# Fitting a helical minibinder to an acidic face of GreA

The site on transcription elongation factor GreA from Clostridiaceae mixes two kinds of chemistry. Prolines, aromatic rings and aliphatic side chains offer surface to bury, but among them lie carboxylates that are costly to strip of water. A binder has to cover the former while accommodating the latter.

Every statement here about structure or binding comes from computation, not measurement.

Target sequence: MKNTILTPSGVAKLEEELELRTGEKRKEITAAIKEAKGHGDLSENAEYDAAKDDEATNNDRVIKIQELLRSCTVVEDYSNDEHLGLGGEADIKFLDTDDIEKVCLVSTVETDPELMNISIESPLGMAIYKKSLGDKCIVLAPEGNYEVTIEKIY

Starting binder: SMEERFREYLIEKFKKAGMDPEETERKLEELIRKGGSKDFFRLIIAIDYFDPEELLEFFERLVRRYENQ

Backbone model:
Amino acid sequence: MKNTILTPSGVAKLEEELELRTGEKRKEITAAIKEAKGHGDLSENAEYDAAKDDEATNNDRVIKIQELLRSCTVVEDYSNDEHLGLGGEADIKFLDTDDIEKVCLVSTVETDPELMNISIESPLGMAIYKKSLGDKCIVLAPEGNYEVTIEKIY
Amino acid sequence: SMEERFREYLIEKFKKAGMDPEETERKLEELIRKGGSKDFFRLIIAIDYFDPEELLEFFERLVRRYENQ
């Protein structure tokens, strides 16, 4: 099985989520199950069924987080003003359109398309990872190849 | 063009997720017109990250931001 790549901040985020899900969230779910039982016959209790589904979902996520933390490889690979690395922000120019967009290069677990946080394992991420200012990079994407340049590294 | 290839890719993916191609095209045109290049590139990033149903949900969330404009 492939080991998940995490940064120290990615580990911290997963550990924080784990603490929430085994603490406050579990207490809330347990209280919801208890309240639903107090409302009567469990055979026709939609509140009980929903609370049990929440419990199962929460437990599944806890197991997944524990597996990720157990099997991950933690990488500290910092960006600098000459090379784009993990956690680095850069202005990327899309050569077909001349558009420039700011992205942040992160681990897969930290990916967030809304925030323009891209994984080093994604097609775009692999193309720009460890590249330097001004480098022309070819992105080998399943939806079609395209070219970018690194216009600025922060 | 890069935009045309990505448009065709999204239409095919969303068709498999249950959205009519004409609806996808209309919503995508509106998204690009109002959200500009940034929302287009959010979709490019999302293609490589989400499965088709998640991608559709993300797309619809982006589109909803502009429905009252």

The binder has 69 residues, so higher residue numbers belong to the target. Its helix 3 lies across target Phe94, Pro113, Met116 and Ile118, with helices 1 and 4 alongside. Each round edits the parent, the best design so far.

## Round 1: Lys38Leu, Phe58Leu, Arg65His

When these edits are applied, binding is expected to weaken sharply. In the parent, Lys38 lies against target Glu101, Phe58 covers Pro113 and Glu114, and Arg65 forms a salt bridge with Glu114. The variant has no reliable pose. Removing positive charge beside carboxylates is a plausible cause, though the edits cannot be separated.

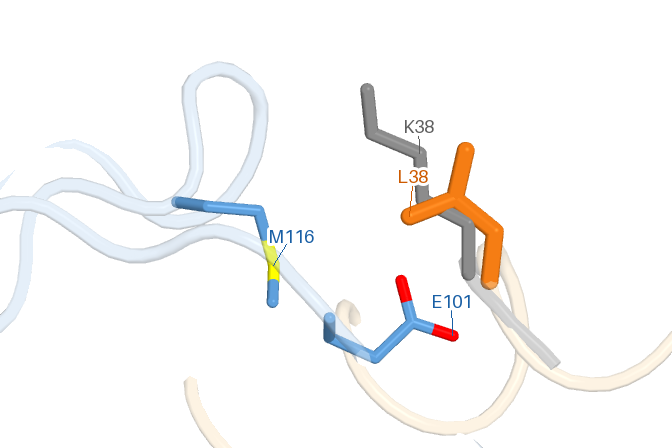
Lys38Leu near target Glu101 and Met116, with the old side chain gray, the new one orange and target residues blue. In every panel, a dashed line is a polar contact in that particular model; the description keeps to bonds found in a majority of the models.

## Round 2: Arg42Tyr, Asp48Tyr

If both tyrosines go in, the parent is predicted to remain much the better binder. Arg42, on helix 3, donates a hydrogen bond to the target's Glu114 backbone, while Asp48 touches Pro123 close to the like-charged Glu143. The rings may be too bulky here, but the variant cannot be placed with confidence.

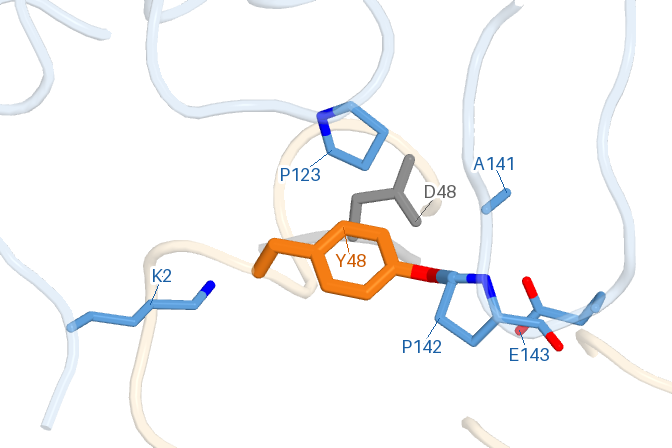
Asp48Tyr near target Pro123, Pro142 and Glu143.

## Round 3: Phe6Met, Phe58Leu, Arg61Gln

Modelling says this set greatly weakens the interface. Phe6 on helix 1 rests against target Glu143 and Tyr146, Phe58 covers Pro113, and Arg61 only grazes Glu114. No dependable pose emerges. Losing the rings could disturb either the interface or the binder's own packing.

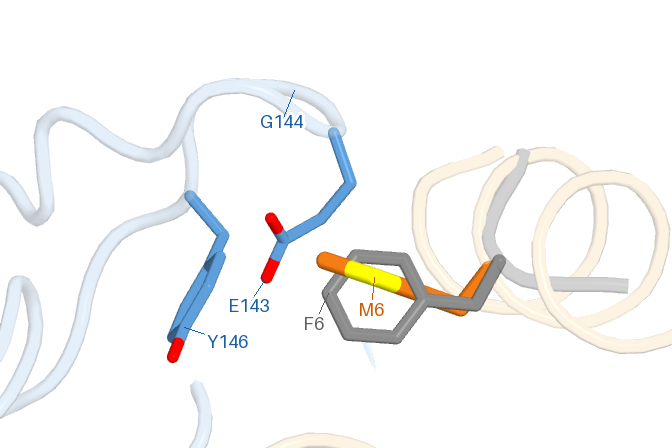
Phe6Met near target Glu143 and Tyr146.

## Round 4: Phe50Tyr

For Phe50Tyr, the predicted outcome is a gain of affinity. This residue, in the loop after helix 3, sits against target Pro113 with either ring, a pairing that suits proline's flat face. The hydroxyl adds no evident contact, so the gain is unexplained. Tyr50 is carried forward.

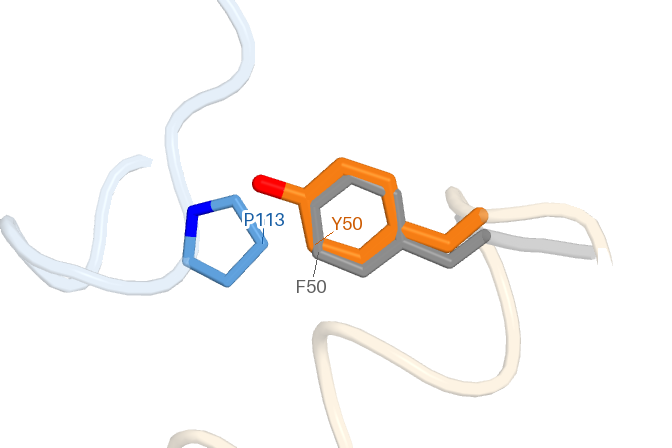
Phe50Tyr beside target Pro113.

## Round 5: Ala46Ser, Asp48Ser

The double-serine variant is predicted to bind far more weakly than the parent. Ser46 still meets target Pro113, but brings a polar group to a nonpolar ring. Ser48 sheds the repulsion with Glu143 yet scarcely reaches Ser122 and Pro123. Removing that charge is apparently not enough to offset the poorer fit.

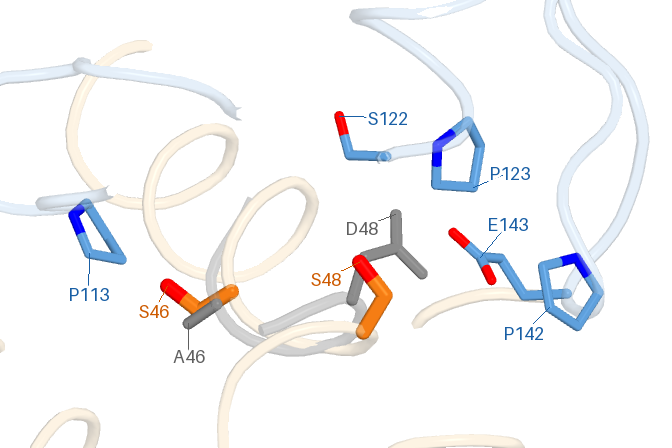
Asp48Ser and Ala46Ser near target Pro113, Pro123 and Glu143.

## Round 6: Lys38Arg, Phe58Tyr

When these edits are applied, predicted binding stays about the same. Arg38 keeps lysine's contacts and adds a salt bridge to target Glu101. Tyr58 stays on Pro113 and hydrogen-bonds to Glu114, while Arg42 pairs with Glu114 and leaves Met116. The new polar bonds may only repay the cost of displacing water. Neither edit is kept.

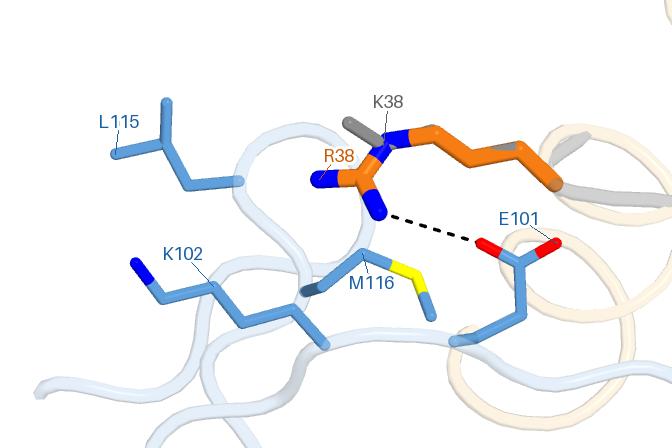
Lys38Arg near target Glu101 and Met116.

## Round 7: Lys38Ala, Phe41Thr, Asp48Asn

If these edits go ahead, the parent is predicted to be outperformed. Ala38 gives up side-chain packing but retains the backbone hydrogen bond to target Glu101. Thr41 keeps phenylalanine's contacts with Phe94 and Glu101, exchanging Asp99 for Met116. Asn48 stays on Pro123 and turns the repulsion with Glu143 into a hydrogen bond.

Binder Ile44 now reaches Phe94, and Tyr9 reaches Pro142, suggesting a closer fit. No one edit can take the credit, and all three are carried forward.

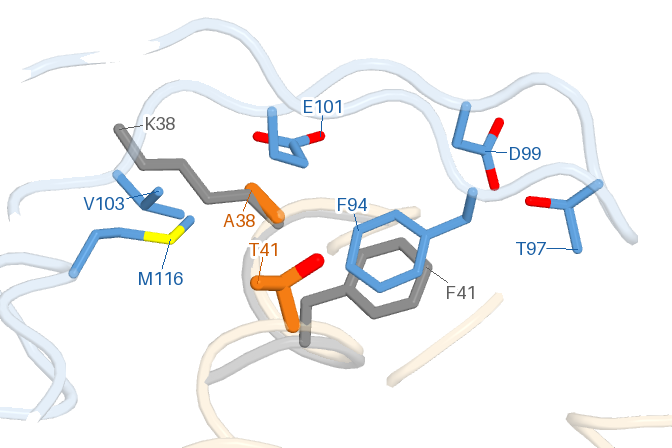
Phe41Thr and Lys38Ala near target Phe94, Glu101 and Met116.

## Round 8: Phe6Leu, Ser37Ala, Ile47Leu

Modelling says these edits weaken the interface severely. Leu6 loses steady contact with the target, and Ala37, on helix 3, lacks the hydroxyl that bonded to Glu101. Leu47 meets Glu143 more fully than isoleucine does, but a hydrocarbon against an acid probably offers little in return.

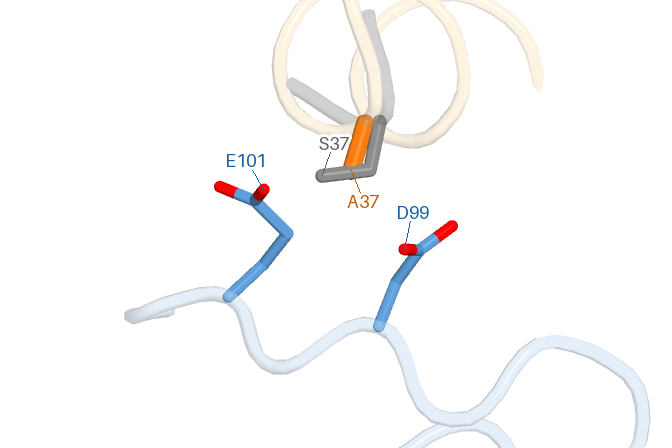
Ser37Ala near target Asp99 and Glu101.

## Round 9: Glu3Lys, Ile45Val

For this pair, the predicted outcome is a large loss of affinity. Lys3 removes a like charge near target Asp99 but hardly touches Thr97, where glutamate rested. Ile45 spans Pro113, Met116 and Ile118; the shorter valine keeps Met116 and otherwise meets Phe94 and Leu124. Poorer filling of this central patch may outweigh any electrostatic benefit.

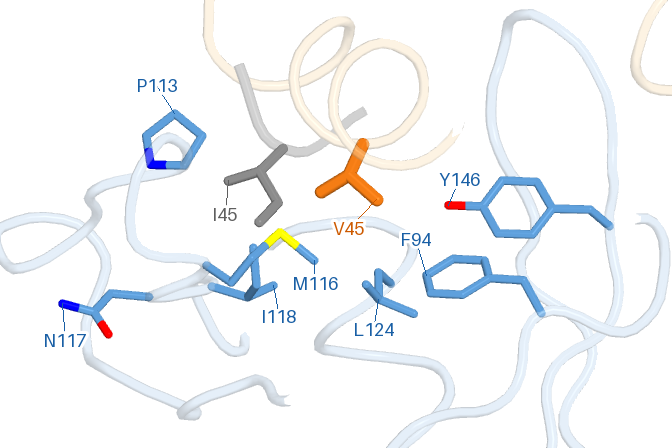
Ile45Val among target Phe94, Pro113, Met116, Ile118 and Leu124.

## Round 10: Thr41Tyr

The Thr41Tyr variant is predicted to be a weaker binder than the parent. Tyrosine gains hydrogen bonds to target Thr97 and Asp99 but gives up Met116. The contacts of Ile44 with Phe94 and Tyr9 with Pro142 also vanish. Both arrived in the round that removed Phe41, so a ring here may prop the surfaces apart.

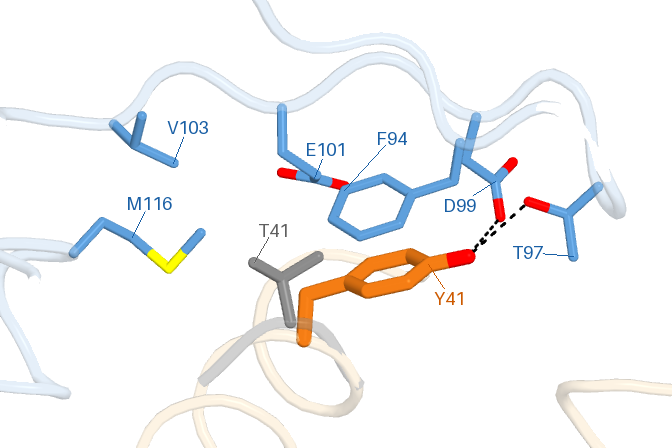
Thr41Tyr near target Phe94, Thr97, Asp99 and Met116.

## Round 11: Ile44Val, Ala46Ile, Asn48Leu

When these edits are applied to helix 3, binding is expected to fall steeply. They shorten the side chain on target Phe94, enlarge the one against Pro113, and remove the hydrogen-bond donor for Glu143. Any of these could matter, and the pose is too uncertain to tell.

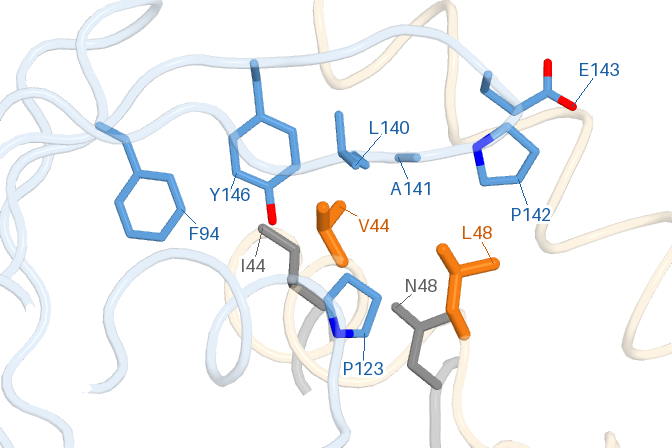
Asn48Leu and Ile44Val near target Phe94, Pro123 and Glu143.

## Round 12: Phe6Arg

If Phe6Arg goes ahead, the parent is predicted to be the better binder by far. Arginine leaves target Glu143 to touch Tyr146 and form a salt bridge with Asp96. Along helix 1, however, Met2 loses Phe94, Glu3 loses Thr97, and Arg5 loses its bond to the Asn145 backbone. The ring seems to help seat this helix.

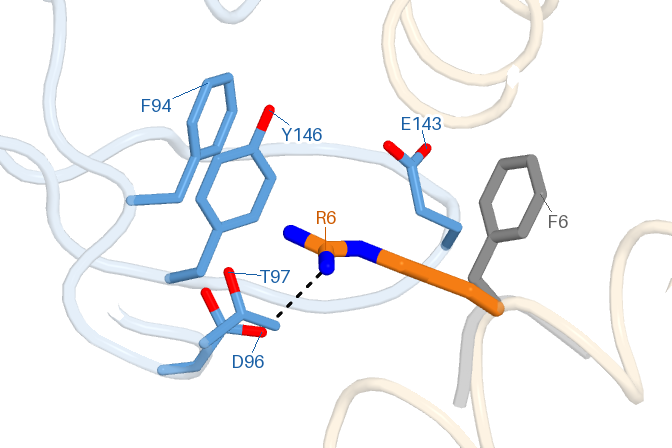
Phe6Arg near target Asp96, Glu143 and Tyr146.

## Round 13: Leu62Lys

Modelling says Leu62Lys badly weakens the interface. Leu62, on helix 4, only brushes target Glu114, and lysine might seem a natural partner for that acid. Yet no convincing pose results. So slight a contact cannot explain this; leucine may instead support the binder's fold.

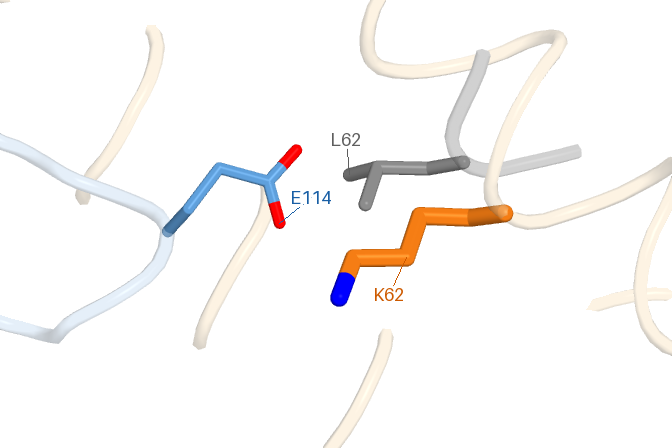
Leu62Lys near target Glu114.

## Round 14: Tyr9Leu

For Tyr9Leu, the predicted outcome is a large loss of affinity. Tyrosine on helix 1 covers target Pro142 and Glu143, whereas leucine reaches only Glu143. Asn48 also loses its hydrogen bond, and Ile44 leaves Phe94. Despite new contacts elsewhere on helix 1, the broad ring appears necessary to hold this loop in place.

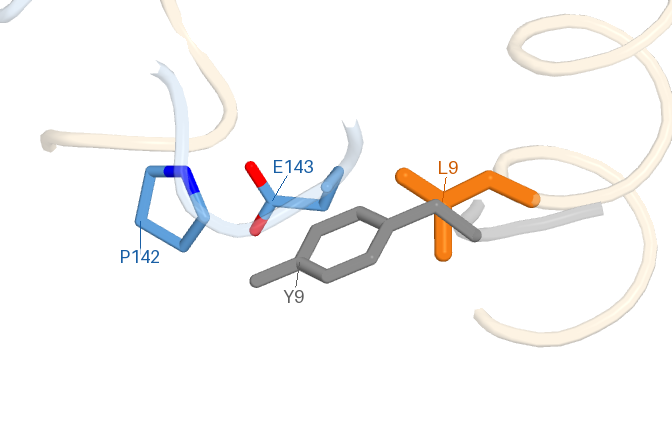
Tyr9Leu beside target Pro142 and Glu143.

## Round 15: Arg5Lys, Asn48Met

This variant is predicted to be a much weaker binder than the parent. Lysine keeps the charge but not the guanidinium of Arg5, which bonds to the target's Asn145 backbone. Methionine cannot donate a hydrogen bond to Glu143. With no trustworthy pose, either change could be responsible.

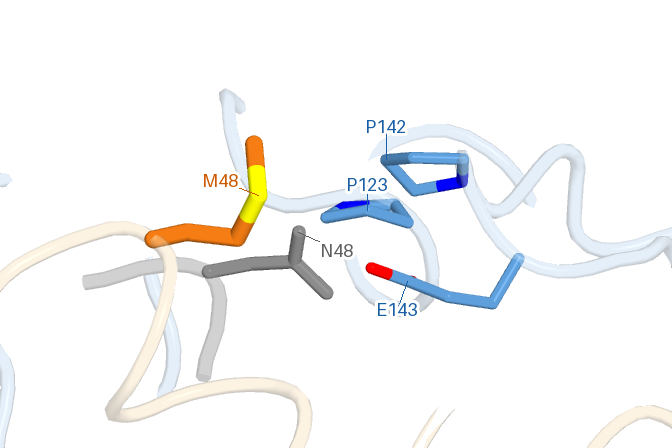
Asn48Met near target Pro123, Pro142 and Glu143.

## Round 16: Ser37Asn, Tyr49Ile

When these edits are applied, binding is expected to weaken greatly. Asn37 lies against target Thr97 and Asp99, without serine's bond to Glu101. Ile49 touches Thr111 and Pro113 as tyrosine does, but the whole binder shifts, and Met2 and Tyr9 lose Phe94 and Pro142. The ends of helix 3 may set its alignment.

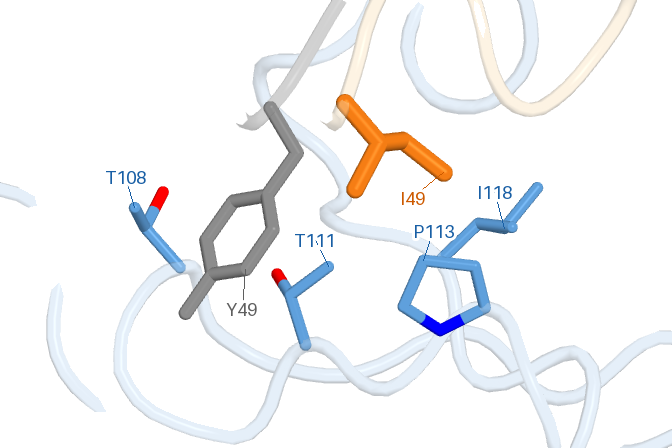
Tyr49Ile near target Thr111 and Pro113.

## Round 17: Ser37Ala, Phe58Thr, Leu62Ile

If these edits go ahead, the parent is predicted to stay far ahead. They remove the hydroxyl that bonds to target Glu101 and the ring over Pro113, and put β-branched residues, which helices tolerate less well, into helix 4. The pose is unreliable, leaving the cause open.

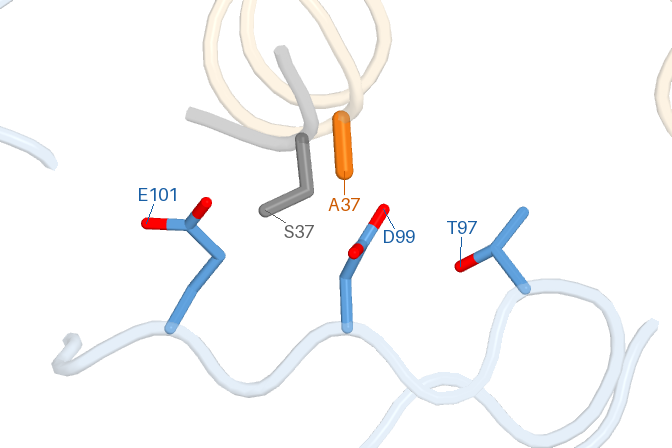
Ser37Ala near target Thr97, Asp99 and Glu101.

## Round 18: Ala38Arg, Asn48His

Modelling says this pair strengthens the interface. Arg38 keeps the backbone bond to target Glu101, adds a salt bridge to it and reaches Met116. His48 preserves the Glu143 hydrogen bond while extending from Pro123 to Pro142. Thr41 leaves Glu101, and Arg42 leaves Met116. Arg38 brought no net gain in round 6, which hints at a role for histidine, though its context differed. Both edits are carried forward.

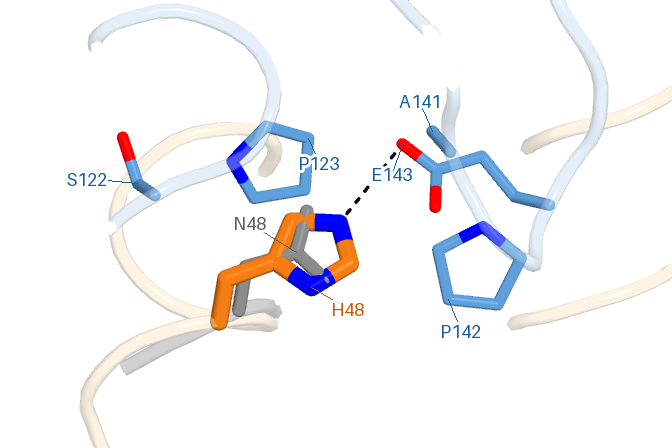
Asn48His near target Pro123, Pro142 and Glu143.

## Round 19: Arg5Asn, Ala46Thr

For this pair, the predicted outcome is a large loss of affinity. Asn5 loses arginine's bond to the target's Asn145 backbone and merely skims Glu143 and Gly144. Thr46 stays on Pro113, but the binder shifts and Tyr9 leaves Pro142. Lost reach at position 5 or added bulk at 46 could be responsible.

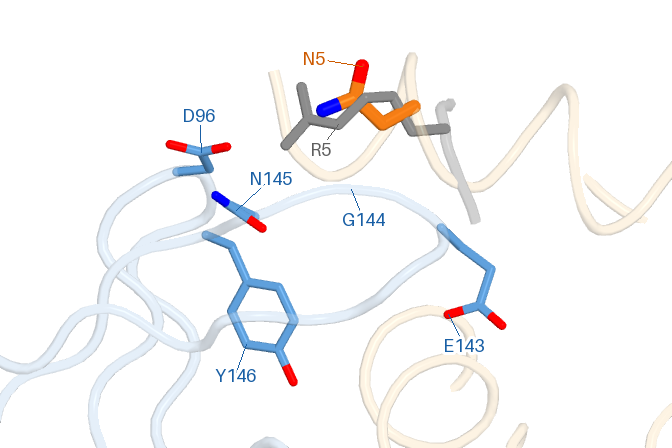
Arg5Asn near target Glu143, Gly144 and Asn145.

## What the predictions favor

The best design comes from round 18, and differs from the start by Lys38Arg, Phe41Thr, Asp48His and Phe50Tyr. It is predicted to bind far better than the start, with a confidently modelled interface.

Final binder: SMEERFREYLIEKFKKAGMDPEETERKLEELIRKGGSRDFTRLIIAIHYYDPEELLEFFERLVRRYENQ

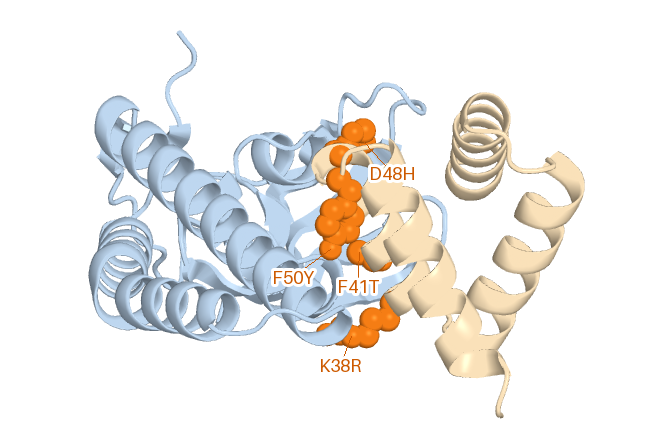
The final complex, with the target pale blue, the binder pale orange and side chains that differ from the start as orange spheres.

The predictions favor close packing along helix 3: compact Thr41 and Ile44 on target Phe94, and Ile45 across Pro113, Met116 and Ile118. Small Ala46 and the rings of Tyr49, Tyr50 and Phe58 surround Pro113. On helix 1, Phe6 and Tyr9 supply aromatic cover for the loop around Glu143.

The polar positions favor well-placed donors: Ser37 and Arg38 for target Glu101, Arg42 and Arg65 for Glu114, Arg5 for the Asn145 backbone, and histidine or asparagine at 48 for Glu143. Most of these preferences are inferred from combined edits.

Single edits argue most directly against tyrosine at 41, leucine at 9, and positive charge at 6 or 62. Even on this acidic face, the predictions do not reward a new salt bridge or hydrogen bond that costs the surrounding fit.